Biochemist: The target is the proteasome lid subunit RPN8/RPN11 from Chloroflexota, with a Jab1/MPN metalloenzyme (JAMM) motif.

Target sequence: MDNSRKCIRGEPVLTLPQSYFDQMIAHSLGEDPNECCGIIAGKDDEATQLYRITNVDKSPYRYSMEPKEFFQAYREIEDKGWQIMVLYHSHTHTEARPSDTDIRLATGPDGGSTWPGTFYVVVSLADKGKPSVRAFTIEDEVVDEHELVVI

Starting minibinder sequence: QSKRERFVRMARRLVHRLFPFFSDEEIERLVRYIVDNADNFDGDDDDDDFREEILEILYEHFR

This is the structural model for those sequences.
């Protein structure tokens, strides 16, 4: 049977359990007035574990993931057969969208994406009583926003 | 295109992924460290073998 109906794929949707969504926000608020950063690992589009990573810059304006912590998280994720599903960080006073620096870091040395298929999530604390959380993919310096669904 | 050149390209790509906040100088220094600590390139190593060796070298570096 020839399936002539084309499956129109919507843009990828990031689905997160409420617990991980809340942990990202709590991490961001707990590190304020400094930016925070971290990882959410996943398998088959299901989040499996959240890793808080130290921001070595200790800055309200930029972040750098502590490299030993990042590498150790990556090793654990690989050993468990998981993938980096989300790379997140916070903005302490600007909107929830990637900066030019974030875009450059997400772009590989030959273009494309440093972490293909990974969602870059930004938590904005511009309104600390009502944090904003938005999800993006970044490829060849092109930023696309995706729906984030909390379950 | 030699096995060594392929290993170096793989090492550089992996270091860029794992240490996106390193400067170009830090990346090249780490790539050089990986190459200096690599086994010889005379065997029939495939890309999975190279990747595993790079990760083992990095693991020992960051112990």
């Amino acid at each position: 049977m020839d399936n002539s109906r084309k499956c129109i794929r919507g843009e990828p949707v990031l689905t997160l359990p409420q617990s991980y969504f809340d942990q990202m926000i709590a991490h961001s608020l707990g590190e304020d007035p400094n930016e925070c950063c971290g990882i959410i690992a996943g398998k088959d589009d299901e989040a499996t574990q959240l890793y808080r990573i130290t921001n070595v810059d200790k800055s309200p304006y930029r972040y750098s993931m502590e490299p030993k912590e990042f590498f150790q998280a990556y090793r654990e994720i690989e050993d468990k057969g998981w993938q980096i599903m989300v790379l997140y960080h916070s903005h302490t006073h600007t909107e929830a969208r990637p900066s030019d620096t974030d875009i450059r870091l997400a772009t590989g040395p030959d273009g494309g994406s440093t972490w293909p298929g990974t969602f870059y999530v930004v938590v904005s604390l511009a309104d600390k009583g009502k944090p904003s959380v938005r999800a993006f993919t970044i490829e060849d310096e092109v930023v696309d926003e995706h729906e984030l669904v909390v379950i | 295109q030699s096995k060594r050149e392929r290993f170096v390209r793989m090492a550089r790509r992996l270091v860029h992924r794992l240490f996106p906040f390193f400067s170009d100088e830090e990346i090249e220094r780490l790539v050089r460290y990986i190459v200096d600590n690599a086994d010889n390139f005379d065997g029939d190593d495939d890309d999975d073998d190279f990747r595993e060796e790079i990760l083992e070298i990095l693991y020992e570096h960051f112990r």

Structural biologist: Every structure and outcome here is a computed prediction, with no binding measurements behind it.

Biochemist: The first mutant combines F19Y, P20N and F22L in a binder loop. F19 touches target P67 and F71, P20 grazes target L105, and F22 meets target P67. What would you expect this to do to binding?

Structural biologist: Probably weaken it greatly. The mutant cannot be placed reliably on the target. Added polarity may suit this nonpolar surface poorly, but no single replacement can be blamed.

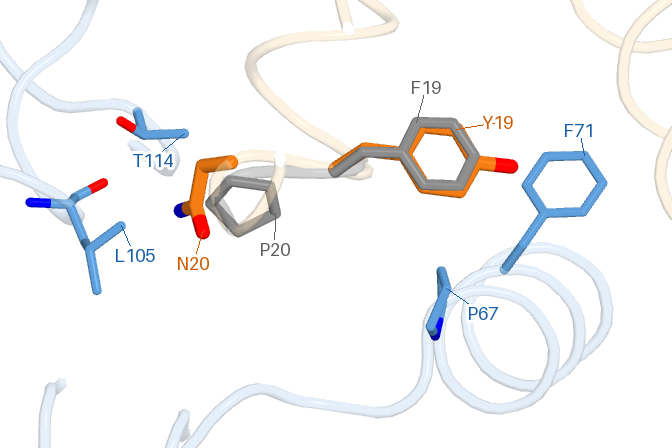
F19Y and P20N overlaid on the earlier pose near target P67, F71 and L105, with old side chains gray, new ones orange and target residues blue. Only one of the repeated predictions is pictured each time, with dashes for its possible hydrogen bonds; the discussion ignores those that don't recur across predictions.

Biochemist: Binder F21, in the same loop, lies against target Y63, S64, M65 and L105. Would F21D compromise the hold?

Structural biologist: Yes, severely, in the prediction. No dependable binding position emerges. A short, charged aspartate probably cannot cover the ring's surface and is costly to bury.

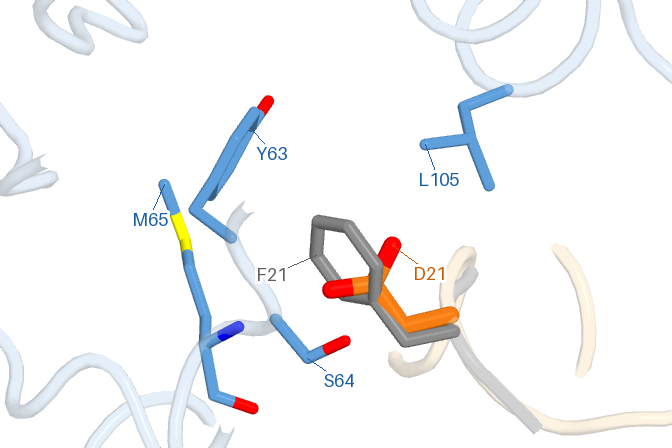
F21D overlaid on the earlier pose beside target Y63, S64, M65 and L105.

Biochemist: Y59, in binder helix 3, rests against target F71 and R75. Does Y59E gain or lose affinity?

Structural biologist: It gains a great deal of predicted affinity and becomes the working design. Glutamate still touches F71 and forms a salt bridge with R75, the likely source of the gain. Binder F62 also picks up target P67 and a backbone hydrogen bond to target K68.

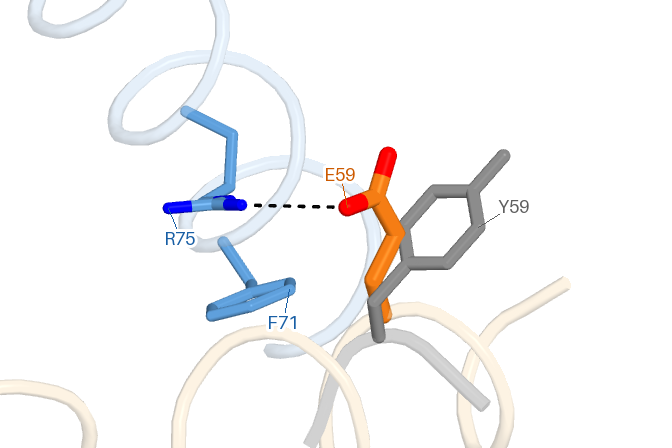
Y59E with target F71 and R75.

Biochemist: E26, in binder helix 2, has no lasting contact with the target. Is E26Q worth pursuing?

Structural biologist: Not for binding, which is predicted to be about the same, so E26 stays. Glutamine makes no lasting contact either, and the charge here seems to matter little.

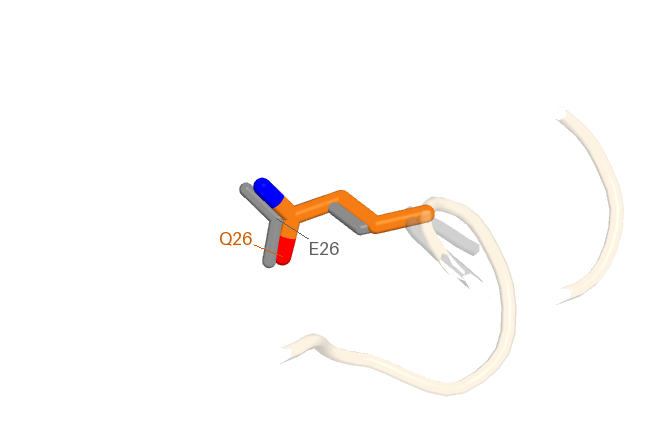
E26Q, with no target residue near enough to draw.

Biochemist: Binder R17, in helix 1, touches target T114 and W115, with hydrogen bonds involving the backbone at both. P20 grazes target L105. Characterise R17K with P20S.

Structural biologist: Improved binding is predicted, and both join the working design. Lysine keeps touching T114 and W115 without those hydrogen bonds, while serine only brushes L105. The contacts don't explain the gain, and neither replacement can take sole credit.

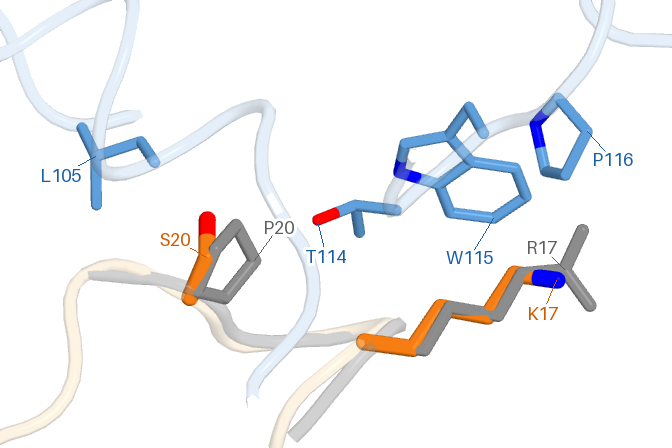
R17K and P20S with target L105, T114 and W115.

Biochemist: L58, in binder helix 3, sits against target F71. Is L58Y an upgrade?

Structural biologist: No, a large predicted downgrade. Tyrosine still reaches F71, but the binder settles differently. Binder L18 and F21 gain backbone hydrogen bonds and F21 reaches target F70. Meanwhile, binder H16, K17 and L18 stop resting on target P109, W115 and F71, respectively. The ring is probably too bulky for the original fit.

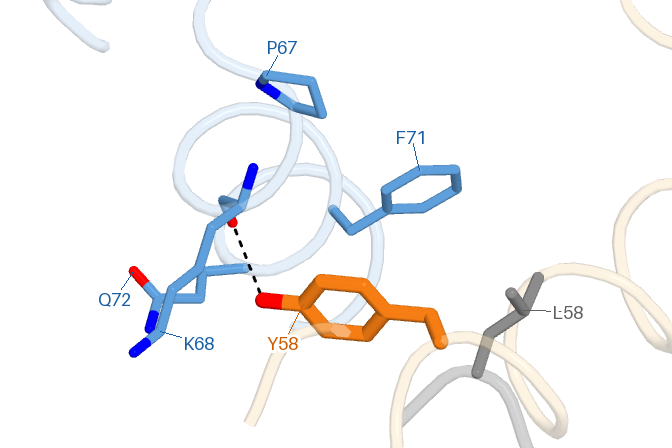
L58Y with target P67, K68, F71 and Q72.

Biochemist: In that same helix, E52 forms a salt bridge with target R75. F62 touches target P67, K68 and F71, with a backbone hydrogen bond to K68. What should E52K with F62K do to binding?

Structural biologist: Probably weaken it sharply, so the working design stands. Neither lysine keeps a stable contact. Losing both the salt bridge and the ring, while putting positive charge near R75 and K68, plausibly accounts for it.

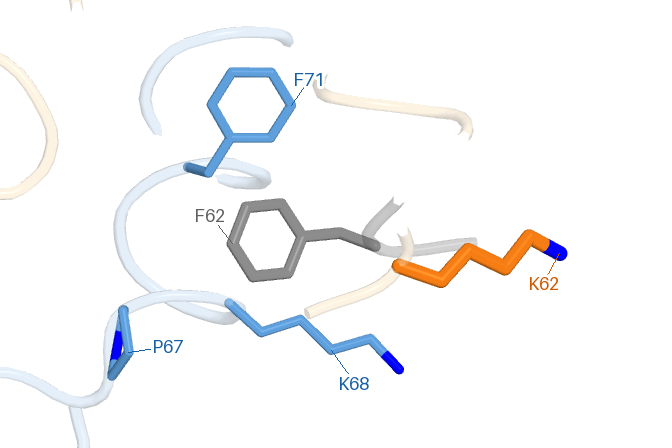
F62K with target P67, K68 and F71.

Biochemist: Binder S2 has no lasting target contact, H16 in helix 1 touches target P109, and S20 brushes target L105. Would S2T, H16R and S20V together compromise the hold?

Structural biologist: Unlikely; the predicted hold tightens, and all three enter the working design. Neither T2 nor R16 engages the target consistently, but V20 now nestles against L105. That hydrophobic contact is the likeliest reason, though this mutant doesn't isolate it.

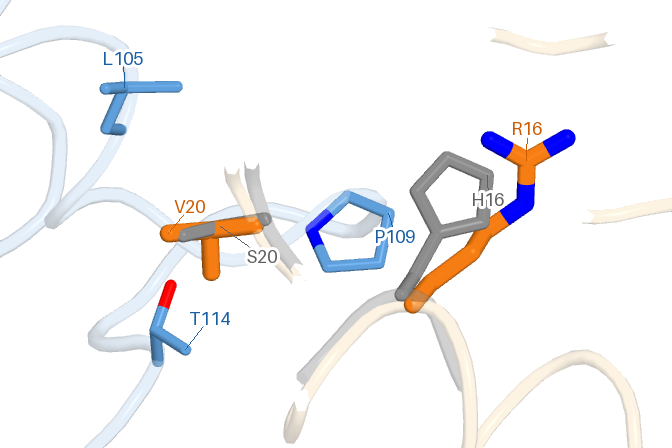
S20V and H16R with target L105, P109 and T114.

Biochemist: Binder F22 meets target P67, and L55, in helix 3, lies against target F71 and R75. Does F22L with L55I gain or lose affinity?

Structural biologist: Neither; predicted affinity is roughly conserved, and the pair is not kept. L22 only skims P67, I55 retains both partners, and binder E52 loses its salt bridge to R75. These positions seem to tolerate similar nonpolar residues, and that bridge may be dispensable.

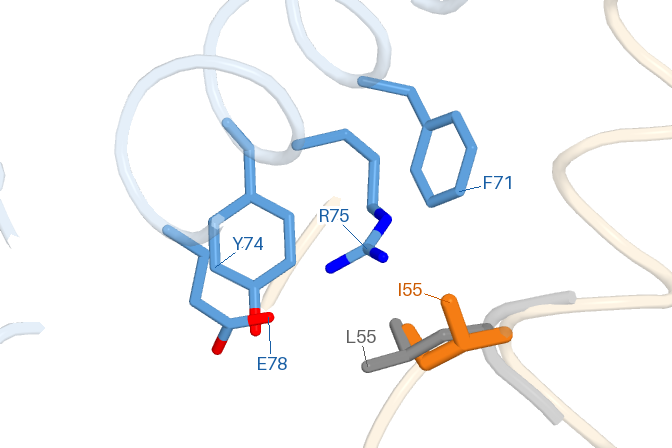
L55I with target F71, Y74, R75 and E78.

Biochemist: Binder F21 covers target Y63, S64, M65 and L105, while L58 touches target F71. Is F21L with L58G worth pursuing?

Structural biologist: No, it is predicted to bind far worse, with no convincing placement. Both replacements remove nonpolar surface, and glycine may also loosen helix 3. Either could be responsible.

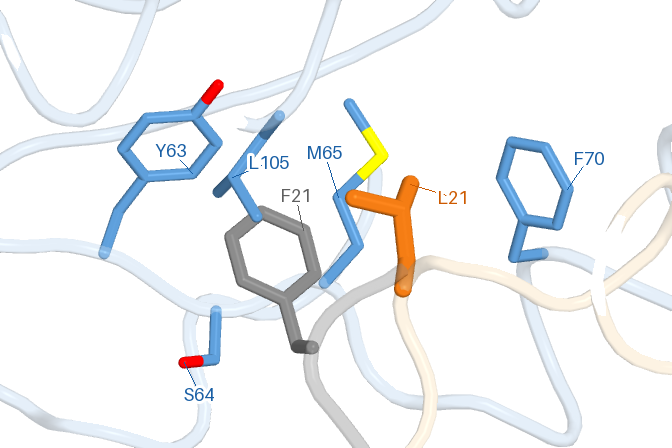
F21L overlaid on the earlier pose near target Y63, S64, M65, F70 and L105.

Biochemist: L18, in binder helix 1, sits among target F70, F71, Y74 and W115. V20 touches target L105, and E59 touches target F71 and pairs with R75. Characterise L18K, V20I and E59L together.

Structural biologist: Heavily impaired binding is predicted, and the binder's position becomes uncertain. Lysine brings charge into an aromatic cluster, and leucine cannot form the salt bridge. Both look more disruptive than V20I, but their effects cannot be separated.

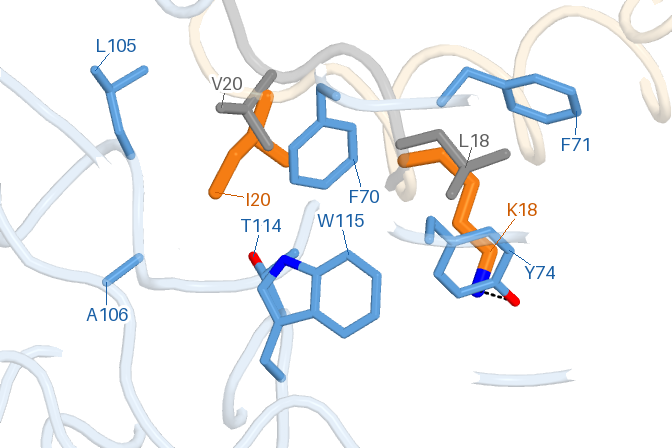
L18K and V20I with target F70, F71, Y74, L105 and W115.

Biochemist: Binder L55 and E59 both contact target F71 and R75, E59 through its salt bridge to the arginine. Is L55I with E59P an upgrade?

Structural biologist: No, a steep predicted downgrade. I55 trades F71 for target Y74, and P59 touches F71 and R75 without pairing charges. Since L55I was tolerated alongside F22L, I suspect the proline, which also tends to disrupt helices.

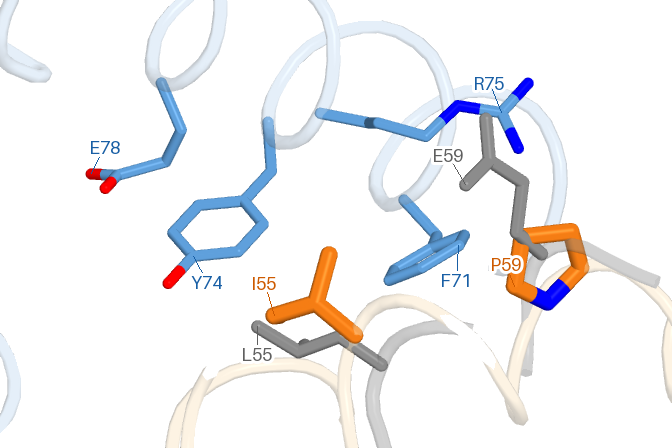
L55I and E59P with target F71, Y74, R75 and E78.

Biochemist: What would you expect from L58N, at the binder leucine that meets target F71?

Structural biologist: Probably much weaker binding, with no trustworthy arrangement of the complex. Asparagine is near leucine in size but polar, and less suited to a helix. Taken with L58Y, this suggests the position needs both moderate size and nonpolar character.

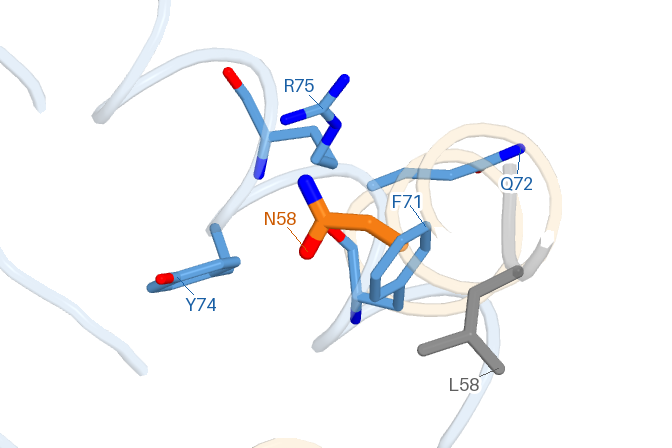
L58N overlaid on the earlier pose near target F71, Q72, Y74 and R75.

Biochemist: Binder V20 touches target L105, F21 spans target Y63 to M65 and L105, and E59 meets target F71 and R75. Would V20M, F21I and E59M compromise the hold?

Structural biologist: Yes, the predicted hold is far weaker. M20 adds target T114, but I21 keeps only S64, M59 stays in contact without a salt bridge, and binder L18 loses target F70. The losses at 21 and 59 probably outweigh methionine's extra reach at 20.

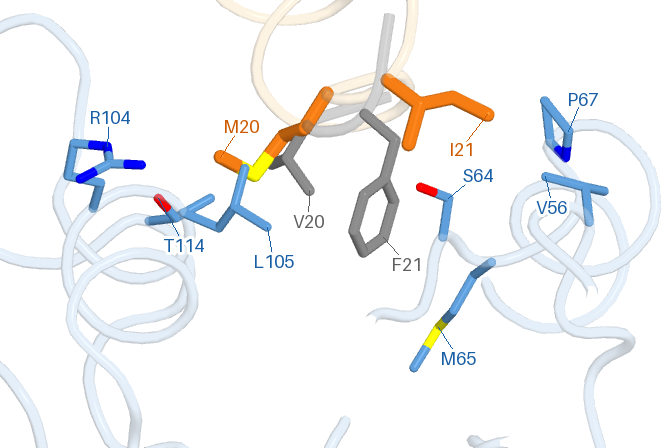
F21I and V20M with target S64, M65, L105 and T114.

Biochemist: Binder F19 and F62 both touch target P67 and F71, and F62 also engages target K68. Does F19M with F62M gain or lose affinity?

Structural biologist: It loses a lot of predicted affinity. Both methionines keep F71 but miss P67. M62 touches K68 without the hydrogen bond, and binder L18 loses target F70. Flexible chains seem poor substitutes for broad rings, though one replacement may matter more than the other.

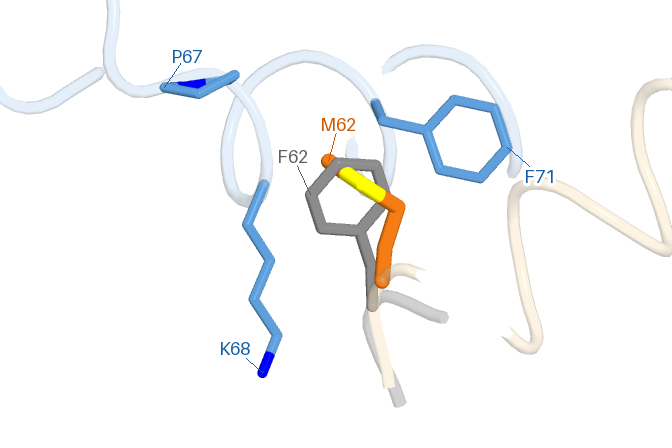
F62M with target P67, K68 and F71.

Biochemist: Is L18T worth pursuing, at the binder leucine surrounded by target F70, F71, Y74 and W115?

Structural biologist: No, its predicted binding is much poorer. Threonine retains only F70. Binder E59 also loses target F71, and F62 loses its hydrogen bond to target K68. A shorter, more polar residue probably underfills the cluster and unsettles helix 3 as well.

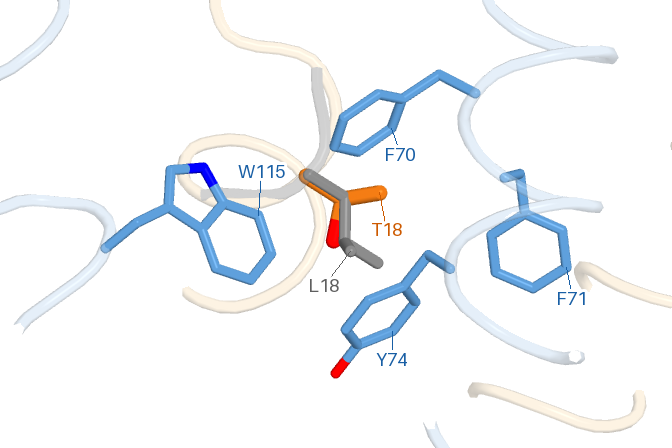
L18T with target F70, F71, Y74 and W115.

Biochemist: Characterise F21M, at the binder ring lying across target Y63, S64, M65 and L105.

Structural biologist: Impaired binding is predicted, though less severely than with F21D. Methionine keeps S64 and L105 but loses Y63 and M65. Nonpolar character seems to preserve part of the fit, while full coverage appears to need the ring.

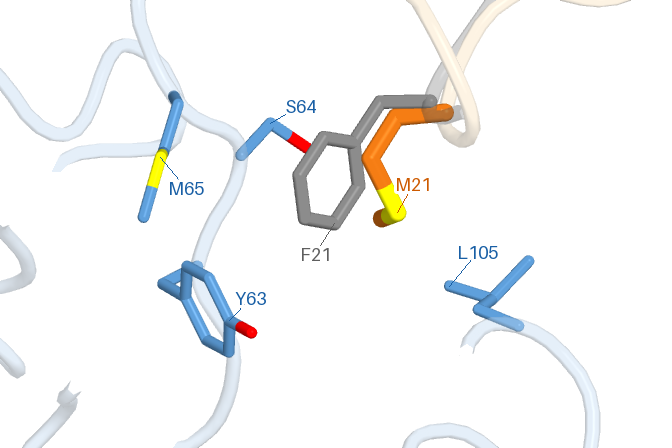
F21M with target Y63, S64, M65 and L105.

Biochemist: Which design is best overall, and what does this target want from a binder?

Structural biologist: The best carries S2T, H16R, R17K, P20V and Y59E. It is predicted to bind far better than the start, and its interface is modelled with confidence.

Final sequence: QTKRERFVRMARRLVRKLFVFFSDEEIERLVRYIVDNADNFDGDDDDDDFREEILEILEEHFR

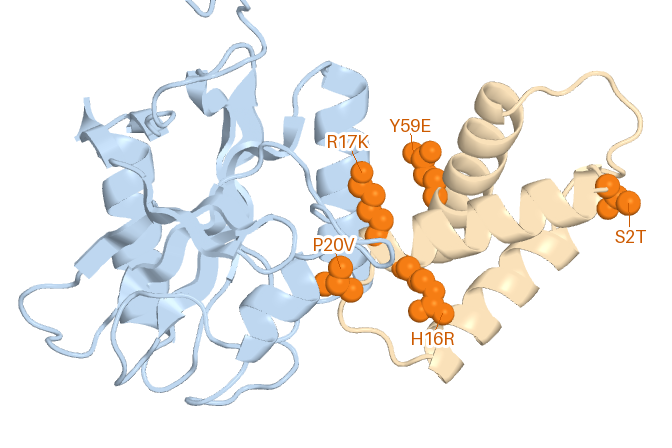
The final complex, with the target pale blue, the binder pale orange and side chains that differ from the start as orange spheres.

Structural biologist: The predictions favor a close-fitting hydrophobic surface centred on target F71. Binder L18 fills the cluster of target F70, F71, Y74 and W115, and L58 supplies a medium-sized nonpolar side chain against F71. Phenylalanine is favored at binder 21, across target Y63 to M65 and L105. It also looks preferable at 19 and 62, by target P67 and F71, although those positions changed only in combinations. Valine at binder 20 appears to suit target L105, and K17 rests on target T114 and W115.

Beside that surface, the predictions favor complementary charge, above all binder E59 opposite target R75. Binder E52 also pairs with R75, while R51 pairs with target E78 and hydrogen-bonds to Y74. Binder 22, 26 and 55 seem to accept conservative replacements. The things to avoid are polar or charged residues at binder 18, 21 and 58, extra bulk at 58, and giving up the ring at 21. Lysines facing target K68 and R75, and proline or glycine in helix 3, also look unfavorable, though that evidence comes from combined replacements.